Scientist: The target is a lytic transglycosylase domain-containing protein from Campylobacter: MKAIFFLTSLLFTNLLFAQKNYFIQAGEKFGINPQLLWAIAYKESRLIPDIISKPNKNGTYDIGIMQINSIHLPRLKKQYGINENDLLRPKINIFVGAEILKMCLDKHGLNEEGITCYNGRIINNPYGKEVIKLLKKARITNGKIN

The starting design is an 89-residue minibinder: MSSKLAEQREYLSEEEFREYIRDFLANAAKAMGDNPKLKKEMREFVAKNKNDPEFIKLMKALLKKLFGRIPDEYVRMFINSLAEFFASQ

Here is the predicted structure of the unmutated complex.
Amino acid sequence: MKAIFFLTSLLFTNLLFAQKNYFIQAGEKFGINPQLLWAIAYKESRLIPDIISKPNKNGTYDIGIMQINSIHLPRLKKQYGINENDLLRPKINIFVGAEILKMCLDKHGLNEEGITCYNGRIINNPYGKEVIKLLKKARITNGKIN
Amino acid sequence: MSSKLAEQREYLSEEEFREYIRDFLANAAKAMGDNPKLKKEMREFVAKNKNDPEFIKLMKALLKKLFGRIPDEYVRMFINSLAEFFASQ
Repeated sequence: MKAIFFLTSLLFTNLLFAQKNYFIQAGEKFGINPQLLWAIAYKESRLIPDIISKPNKNGTYDIGIMQINSIHLPRLKKQYGINENDLLRPKINIFVGAEILKMCLDKHGLNEEGITCYNGRIINNPYGKEVIKLLKKARITNGKIN
Repeated sequence: MSSKLAEQREYLSEEEFREYIRDFLANAAKAMGDNPKLKKEMREFVAKNKNDPEFIKLMKALLKKLFGRIPDEYVRMFINSLAEFFASQ
């Protein structure tokens, strides 16, 4: 067997376990189903941690695995010492995303409306339905989502 | 305040990365089992390539997928840990 394939396979497998653990830990901290956090991250970035979006129309941009909006940066810096580069680290990004989602769920409930709040405007926005569809697919495929 | 800030900063710590290394090497040991040929191949491969720029670049790329941006110091720490581990196998 080729040594490089053995090493890269171990690293890839460990990547999958580590990201799963981040979602579980954030879910425990904020009282959120880890699969919901995972579904949002999958929809936002396909689980890619070092991605920054092109600017939105209002000049803000979205950062990392859960696509945290840059409007949060002043608050995150003041409250936690978290800067933009920290949000490219998946563990920090997932915990921040879970905090933002918790604020949404506390305000609107654990429902389509509360999930859509993570994306922004609730009216005429299919986001929550799309996330719920991903959750249904994840349960059928033992937690895997296309 | 300092206590709460320290808890938040535990999201990204050198100690967390060292724990990852330990867990990774434990999994590597388990996956190799009692396979003398694989142990020899890994020992020789890592010893030969630990300072190869393309190997370092590959390890960094894989670790970035796991952690996002990481210091080059952590990449070197990971590779040194691989070399030490596989030399002992």

Where do they meet?

Colleague: Mainly along the target's hydrophobic N-terminal helix, where Phe6, Leu7, Leu10 and Leu11 face side chains from binder helices 2 to 5. The binder also reaches a patch around target Leu88 and Lys91. All structures and outcomes here are computed predictions, untested by experiment.

Scientist: Binder Glu10, in a loop, has no steady target contact. How does E10G affect recognition of the target?

Colleague: Predicted recognition improves, and this mutant becomes the running best. Gly10 grazes target Asn85, Asp86 and Arg89. Binder Glu16 gains a salt bridge to target Arg89, and binder Leu66 a backbone hydrogen bond to target Tyr22, though helix 4 loses some packing. Removing a negative charge near target Asp86 may let the loop approach.

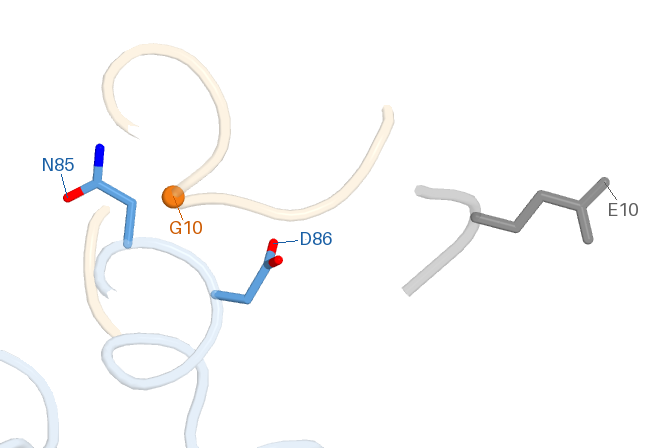
E10G near target Asn85 and Asp86, with the old binder laid onto the new pose, the old residue gray, the new orange and the target's blue. The close-ups each come from a single predicted structure, whose polar contacts are dashed; the text goes by what most predictions agree on, which may be fewer bonds.

Scientist: Binder Phe45, in helix 3, rests against target Ala3 and Ile4. What is the effect of F45S on binding?

Colleague: Negative, as predicted. Ser45 only brushes target Met1, Ala3 and Ile4. A small polar side chain probably cannot cover this hydrophobic end of the helix as the ring does.

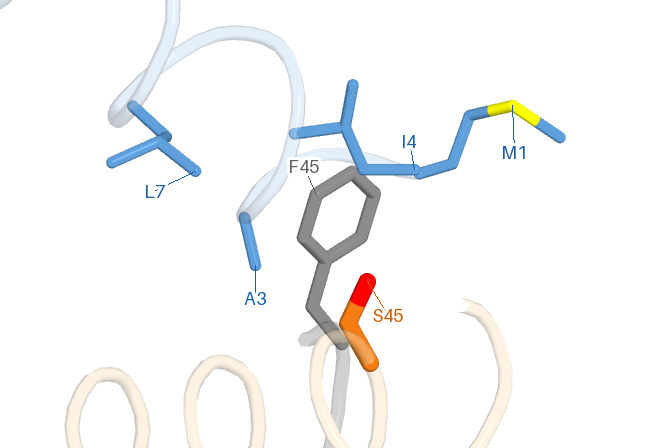
F45S beside target Met1, Ala3, Ile4 and Leu7.

Scientist: Binder Lys37, in helix 3, has no steady contact, while Phe67, in helix 4, lightly touches target Tyr22, Leu88, Arg89 and Pro90. After K37Q and F67W, how well does it bind?

Colleague: Less well than before, the predictions suggest. Gln37 stays out of contact, and Trp67 skims only target Arg89 and Pro90. Despite new contacts with target Ile82 and Arg89, the binder loses its salt bridge to Arg89, its hydrogen bond to Tyr22 and its packing against Leu88. The larger ring may disturb this patch, but the two replacements cannot be separated.

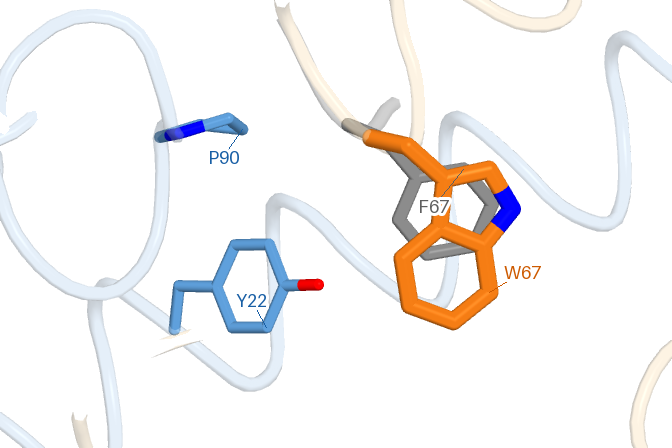
F67W beside target Tyr22 and Pro90.

Scientist: Binder Gln8, in helix 1, makes no lasting target contact. What does Q8N do to affinity?

Colleague: It leaves predicted affinity about where it is, so the running best stands. Asn8 makes no lasting contact either, which probably explains why the shorter amide matters little.

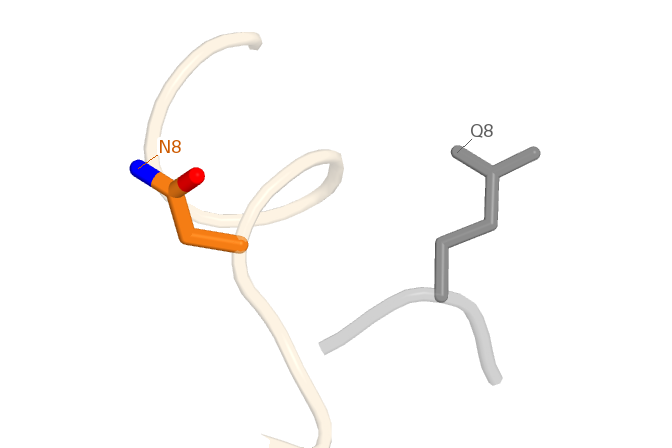
Q8N, with the old binder laid onto the new pose and no target residue close enough to draw.

Scientist: Binder Phe24, in helix 2, lies against target Leu10, Leu11 and Asn14. Is the F24M mutant a stronger binder than the running best, or a weaker one?

Colleague: A weaker one, as modelled. Met24 keeps those partners, and neighbouring binder residues gain contacts, but the hydrogen bond to target Tyr22 disappears. A flexible chain may support the target helix less well than a rigid ring.

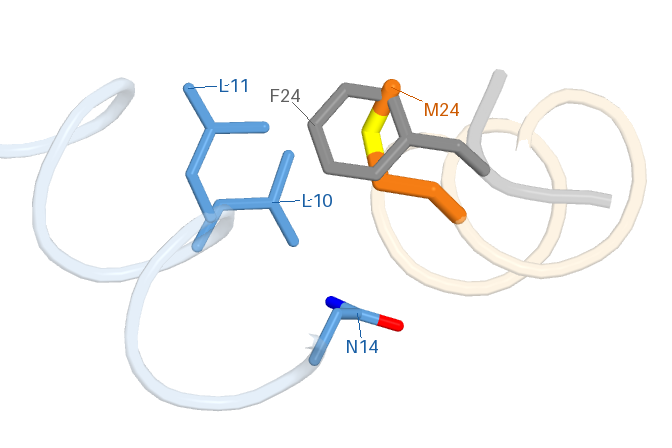
F24M beside target Leu10, Leu11 and Asn14.

Scientist: Binder Tyr20, also in helix 2, presses against target Asn14 and hydrogen-bonds to it. Say what Y20R does to the interaction.

Colleague: It loosens the predicted interaction. Arg20 finds no steady partner and the pose shifts, gaining contacts at target Ile4 and Thr8 while losing those at Tyr22 and Leu88. The tyrosine's ring and hydroxyl probably help position the binder.

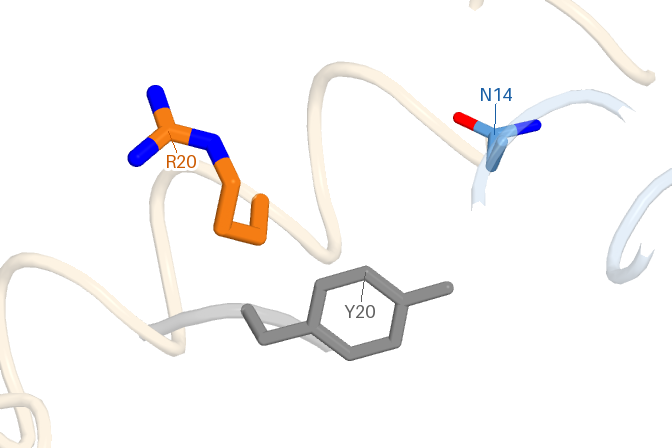
Y20R beside target Asn14.

Scientist: Further along helix 2, binder Ala31 touches target Phe6. Help me understand how A31Y affects recognition.

Colleague: Predicted recognition looks essentially the same, and the replacement is not kept. Tyr31 reaches target Leu10 as well as Phe6, so there seems to be room for a ring but little reward for it.

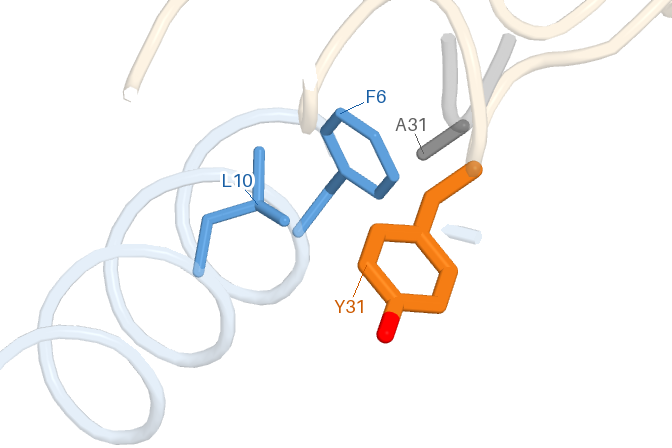
A31Y beside target Phe6 and Leu10.

Scientist: Binder Arg69, in a loop, leans on target Leu88. What is the effect of R69Y on binding?

Colleague: The computed effect is negative. Tyr69 has no steady contact, and the hydrogen bond to target Tyr22 is lost. Arginine's long, flexible stem may lie along the leucine in a way that a stiff ring cannot.

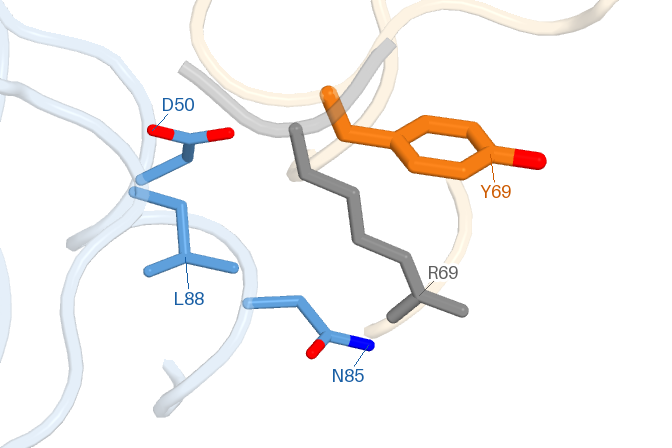
R69Y with target Asp50, Asn85 and Leu88.

Scientist: Binder Glu16, in helix 2, forms the salt bridge to target Arg89, and binder Glu41, in helix 3, grazes target Lys2 and Ala3. After E16Q and E41Y, how well does it bind?

Colleague: Far less well, by prediction. No reliable pose emerges, so new contacts cannot be described. Both replacements remove a negative charge near a positive target residue, which may matter, but neither can be blamed alone.

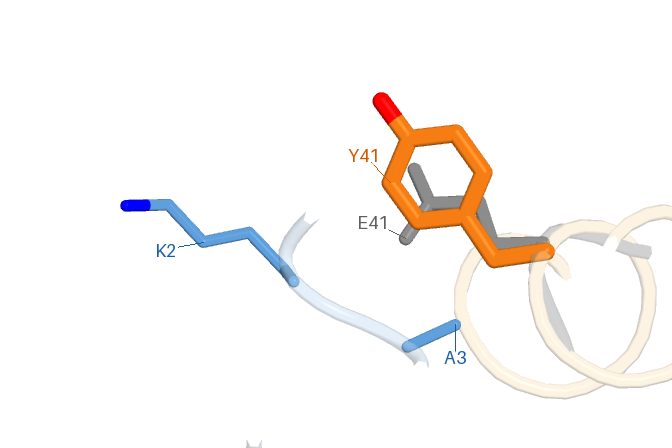
E41Y with target Lys2 and Ala3.

Scientist: What does E41D alone, at that same light contact with target Lys2 and Ala3, do to affinity?

Colleague: It leaves computed affinity about the same and is not carried forward. Asp41 brushes only target Ala3. With the charge preserved, side-chain length seems unimportant at this edge.

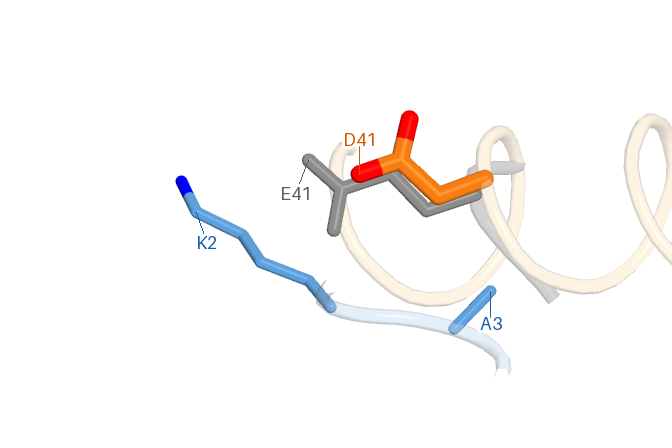
E41D with target Lys2 and Ala3.

Scientist: Binder Lys65, in helix 4, contacts target Leu15 and makes a backbone hydrogen bond to target Gln19. Is the K65I mutant stronger or weaker than the running best?

Colleague: It is predicted to be far stronger, and becomes the running best. Ile65 keeps both contacts and adds target Phe12. Binder Tyr20, Leu62 and Leu66 gain packing against target Leu15, Thr8 and Gln19, respectively. A branched hydrocarbon probably suits this oily surface better than lysine, whose charge is costly to shield from water.

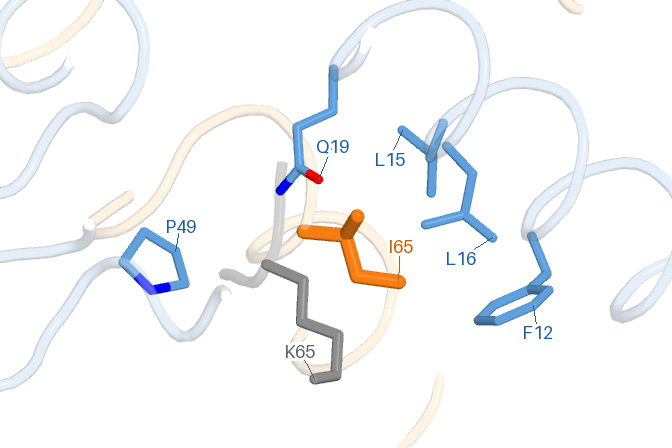
K65I with target Phe12, Leu15, Leu16 and Gln19.

Scientist: Binder Phe67 still only skims target Tyr22, Leu88, Arg89 and Pro90. Say what F67L does to the interaction.

Colleague: It greatly loosens the modelled interaction. Leu67 settles against target Leu15 instead, and nearby contacts rearrange. Some packing is gained, but the hydrogen bond to target Asn14 goes, and binder Met59 and Leu62 lose target Leu11 and Phe12, respectively. Despite its light contacts, the phenylalanine may hold the surrounding interface in shape.

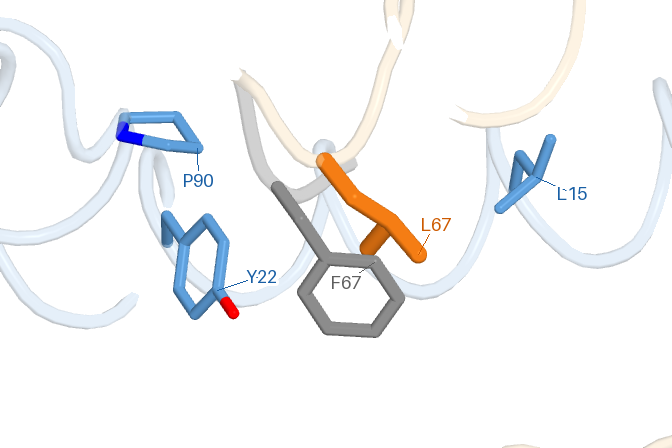
F67L with target Leu15, Tyr22 and Pro90.

Scientist: Binder Leu12, in a loop, just reaches target Arg89. How does L12V affect recognition?

Colleague: Recognition is predicted to improve, and Val12 joins the running best. It makes the same faint contact with target Arg89, so the contacts do not explain the gain.

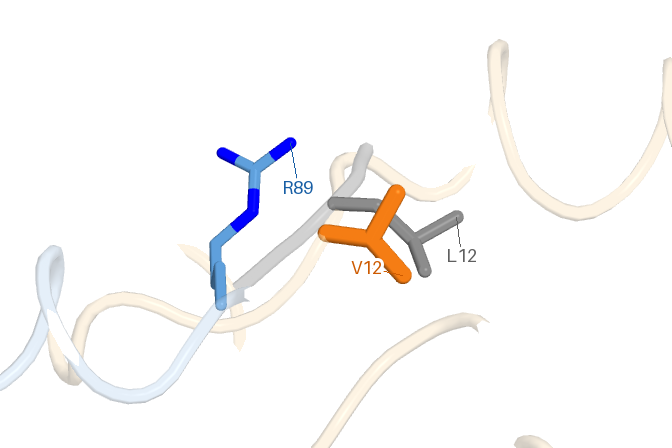
L12V beside target Arg89.

Scientist: Binder Leu62, in helix 4, nestles among target Thr8, Leu11 and Phe12. Briefly, what is the effect of L62I on binding?

Colleague: Strongly negative, in the prediction. Ile62 touches target Leu11 and Leu15 instead. Binder Tyr20 loses its hydrogen bond to target Asn14, though binder Asn27 gains one, and some packing against target Ile4 and Leu10 goes. Isoleucine branches closer to the backbone, so the problem is probably shape.

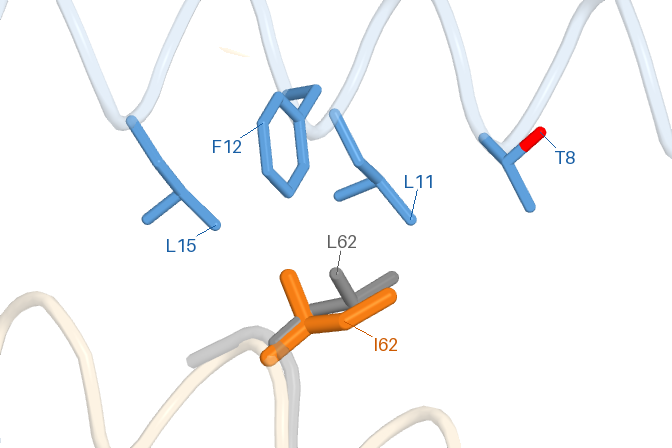
L62I with target Thr8, Leu11, Phe12 and Leu15.

Scientist: Binder Asn27, in helix 2, grazes target Asn14, and binder Phe67 has its light contacts with target Tyr22 and Leu88 to Pro90. After N27F and F67Q, how well does it bind?

Colleague: It is expected to bind far less well. Phe27 lies against target Leu10 and Asn14, Gln67 brushes target Arg89 and Pro90, and the hydrogen bond to target Tyr22 is lost. A need for binder Phe67 would fit the earlier mutants, though N27F may contribute.

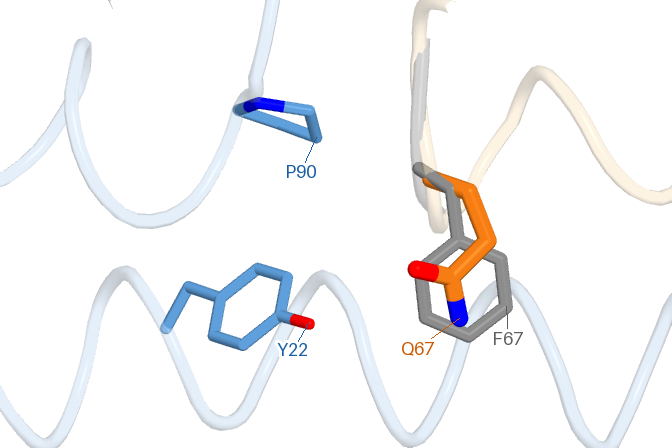
F67Q beside target Tyr22 and Pro90.

Scientist: Binder Leu66, in helix 4, contacts target Leu15, Ala18, Gln19 and Tyr22, with a backbone hydrogen bond to the last. What does L66Q do to affinity?

Colleague: It sharply reduces predicted affinity. Gln66 keeps the hydrogen bond and all those partners except target Gln19. The likely cost is placing a polar amide against a largely nonpolar surface.

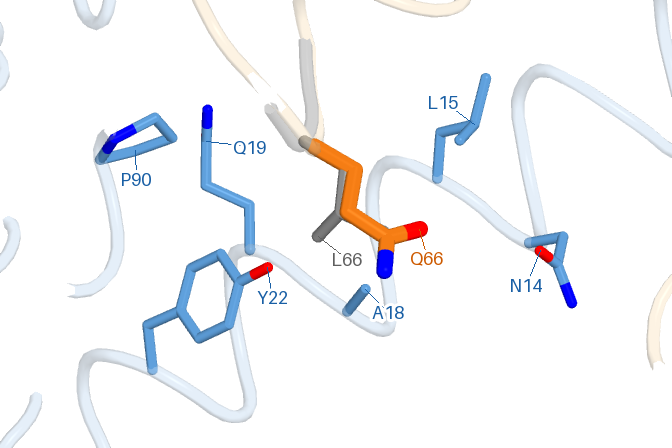
L66Q with target Leu15, Ala18, Gln19 and Tyr22.

Scientist: Binder Ser13, in a loop, has no steady contact, and Leu66 sits against target Leu15, Ala18, Gln19 and Tyr22. With S13P and L66A together, is the binder stronger or weaker than the running best?

Colleague: Stronger, as computed, and both are carried forward. Pro13 grazes target Arg89. Ala66 packs only against target Leu15 but keeps the backbone bond to Tyr22, while binder Leu63 and Ile65 gain target Leu15 and Leu16, respectively. Small, nonpolar alanine may let the helices settle together, and proline may stiffen the loop, but their shares are unknown.

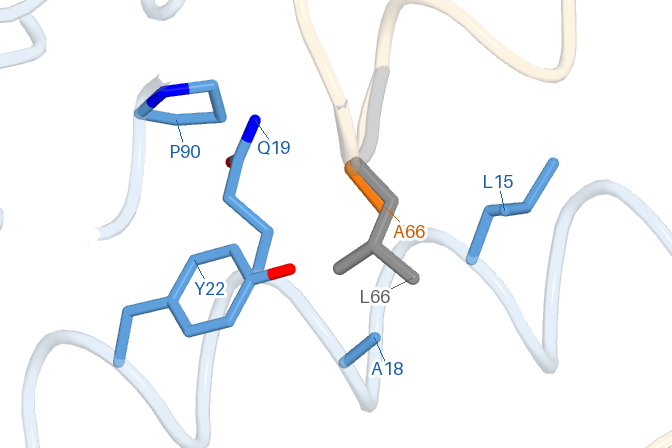
L66A with target Leu15, Ala18, Gln19 and Tyr22.

Scientist: Binder Leu63, in helix 4, now touches target Leu15. Say what L63W does to the interaction.

Colleague: Nothing notable; the predicted interaction holds, and the running best stays. Trp63 reaches target Leu11 and Leu15, and binder Tyr20 gains target Ala18. However, binder Ala31 and Met59 lose target Leu10 and Leu11, respectively, so the changes may cancel.

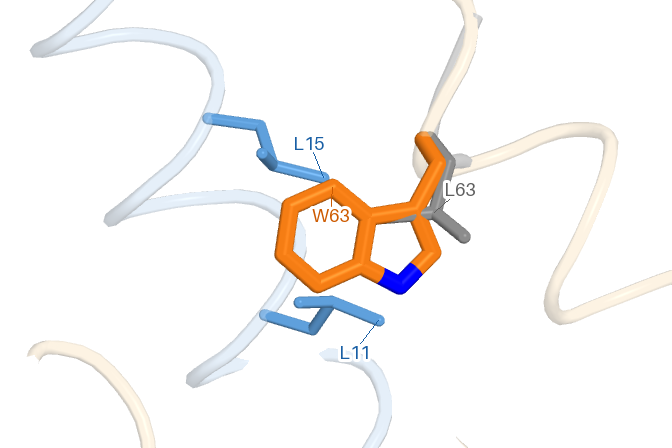
L63W beside target Leu11 and Leu15.

Scientist: And how does L63Y, replacing that same leucine against target Leu15, affect recognition?

Colleague: Modelled recognition is essentially unchanged, so Leu63 stays. Tyr63 also spans target Leu11 and Leu15. Binder Tyr20 and Phe67 gain contacts with target Leu15, while some packing against target Leu7 and Leu10 is lost. Again, a ring seems merely to redistribute contacts.

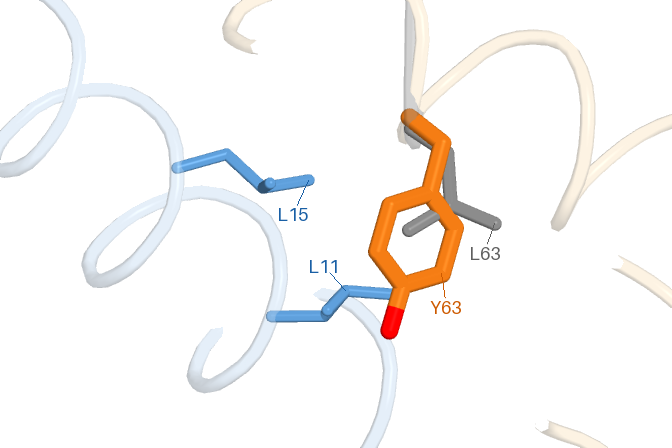
L63Y beside target Leu11 and Leu15.

Scientist: Which design ranks best overall?

Colleague: The one carrying E10G, L12V, S13P, K65I and L66A: MSSKLAEQRGYVPEEEFREYIRDFLANAAKAMGDNPKLKKEMREFVAKNKNDPEFIKLMKALLKIAFGRIPDEYVRMFINSLAEFFASQ

It is predicted to bind far better than the start, with a confidently modelled interface.

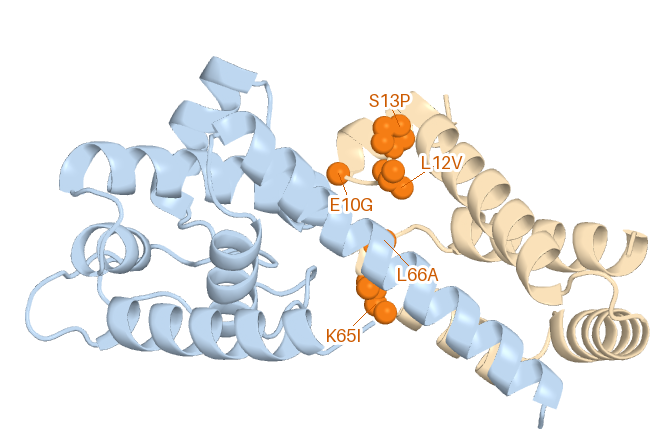
The whole final complex, with the target pale blue, the binder pale orange and the side chains that differ from the start as orange spheres.

Scientist: What does this target want from a binder?

Colleague: The predictions favor a well-fitted hydrophobic surface along its N-terminal helix. On the binder, that means rings at Phe24 and Phe45, leucine's shape at 62, isoleucine at 65 and a nonpolar residue at 66, where alanine serves alongside Pro13. Binder Met42, Met59, Phe78 and Leu82 add further packing.

Around that core, they favor keeping binder Tyr20 at target Asn14, binder Arg69 at target Leu88, the lightly touching binder Phe67, and probably binder Glu16 near target Arg89 and Lys91. Glycine at 10 and valine at 12 suit the binder's loop.

They disfavor serine at binder position 45, glutamine at 66, and even mild-looking replacements such as F24M, L62I and F67L. Larger rings at 31 or 63 bring no predicted benefit.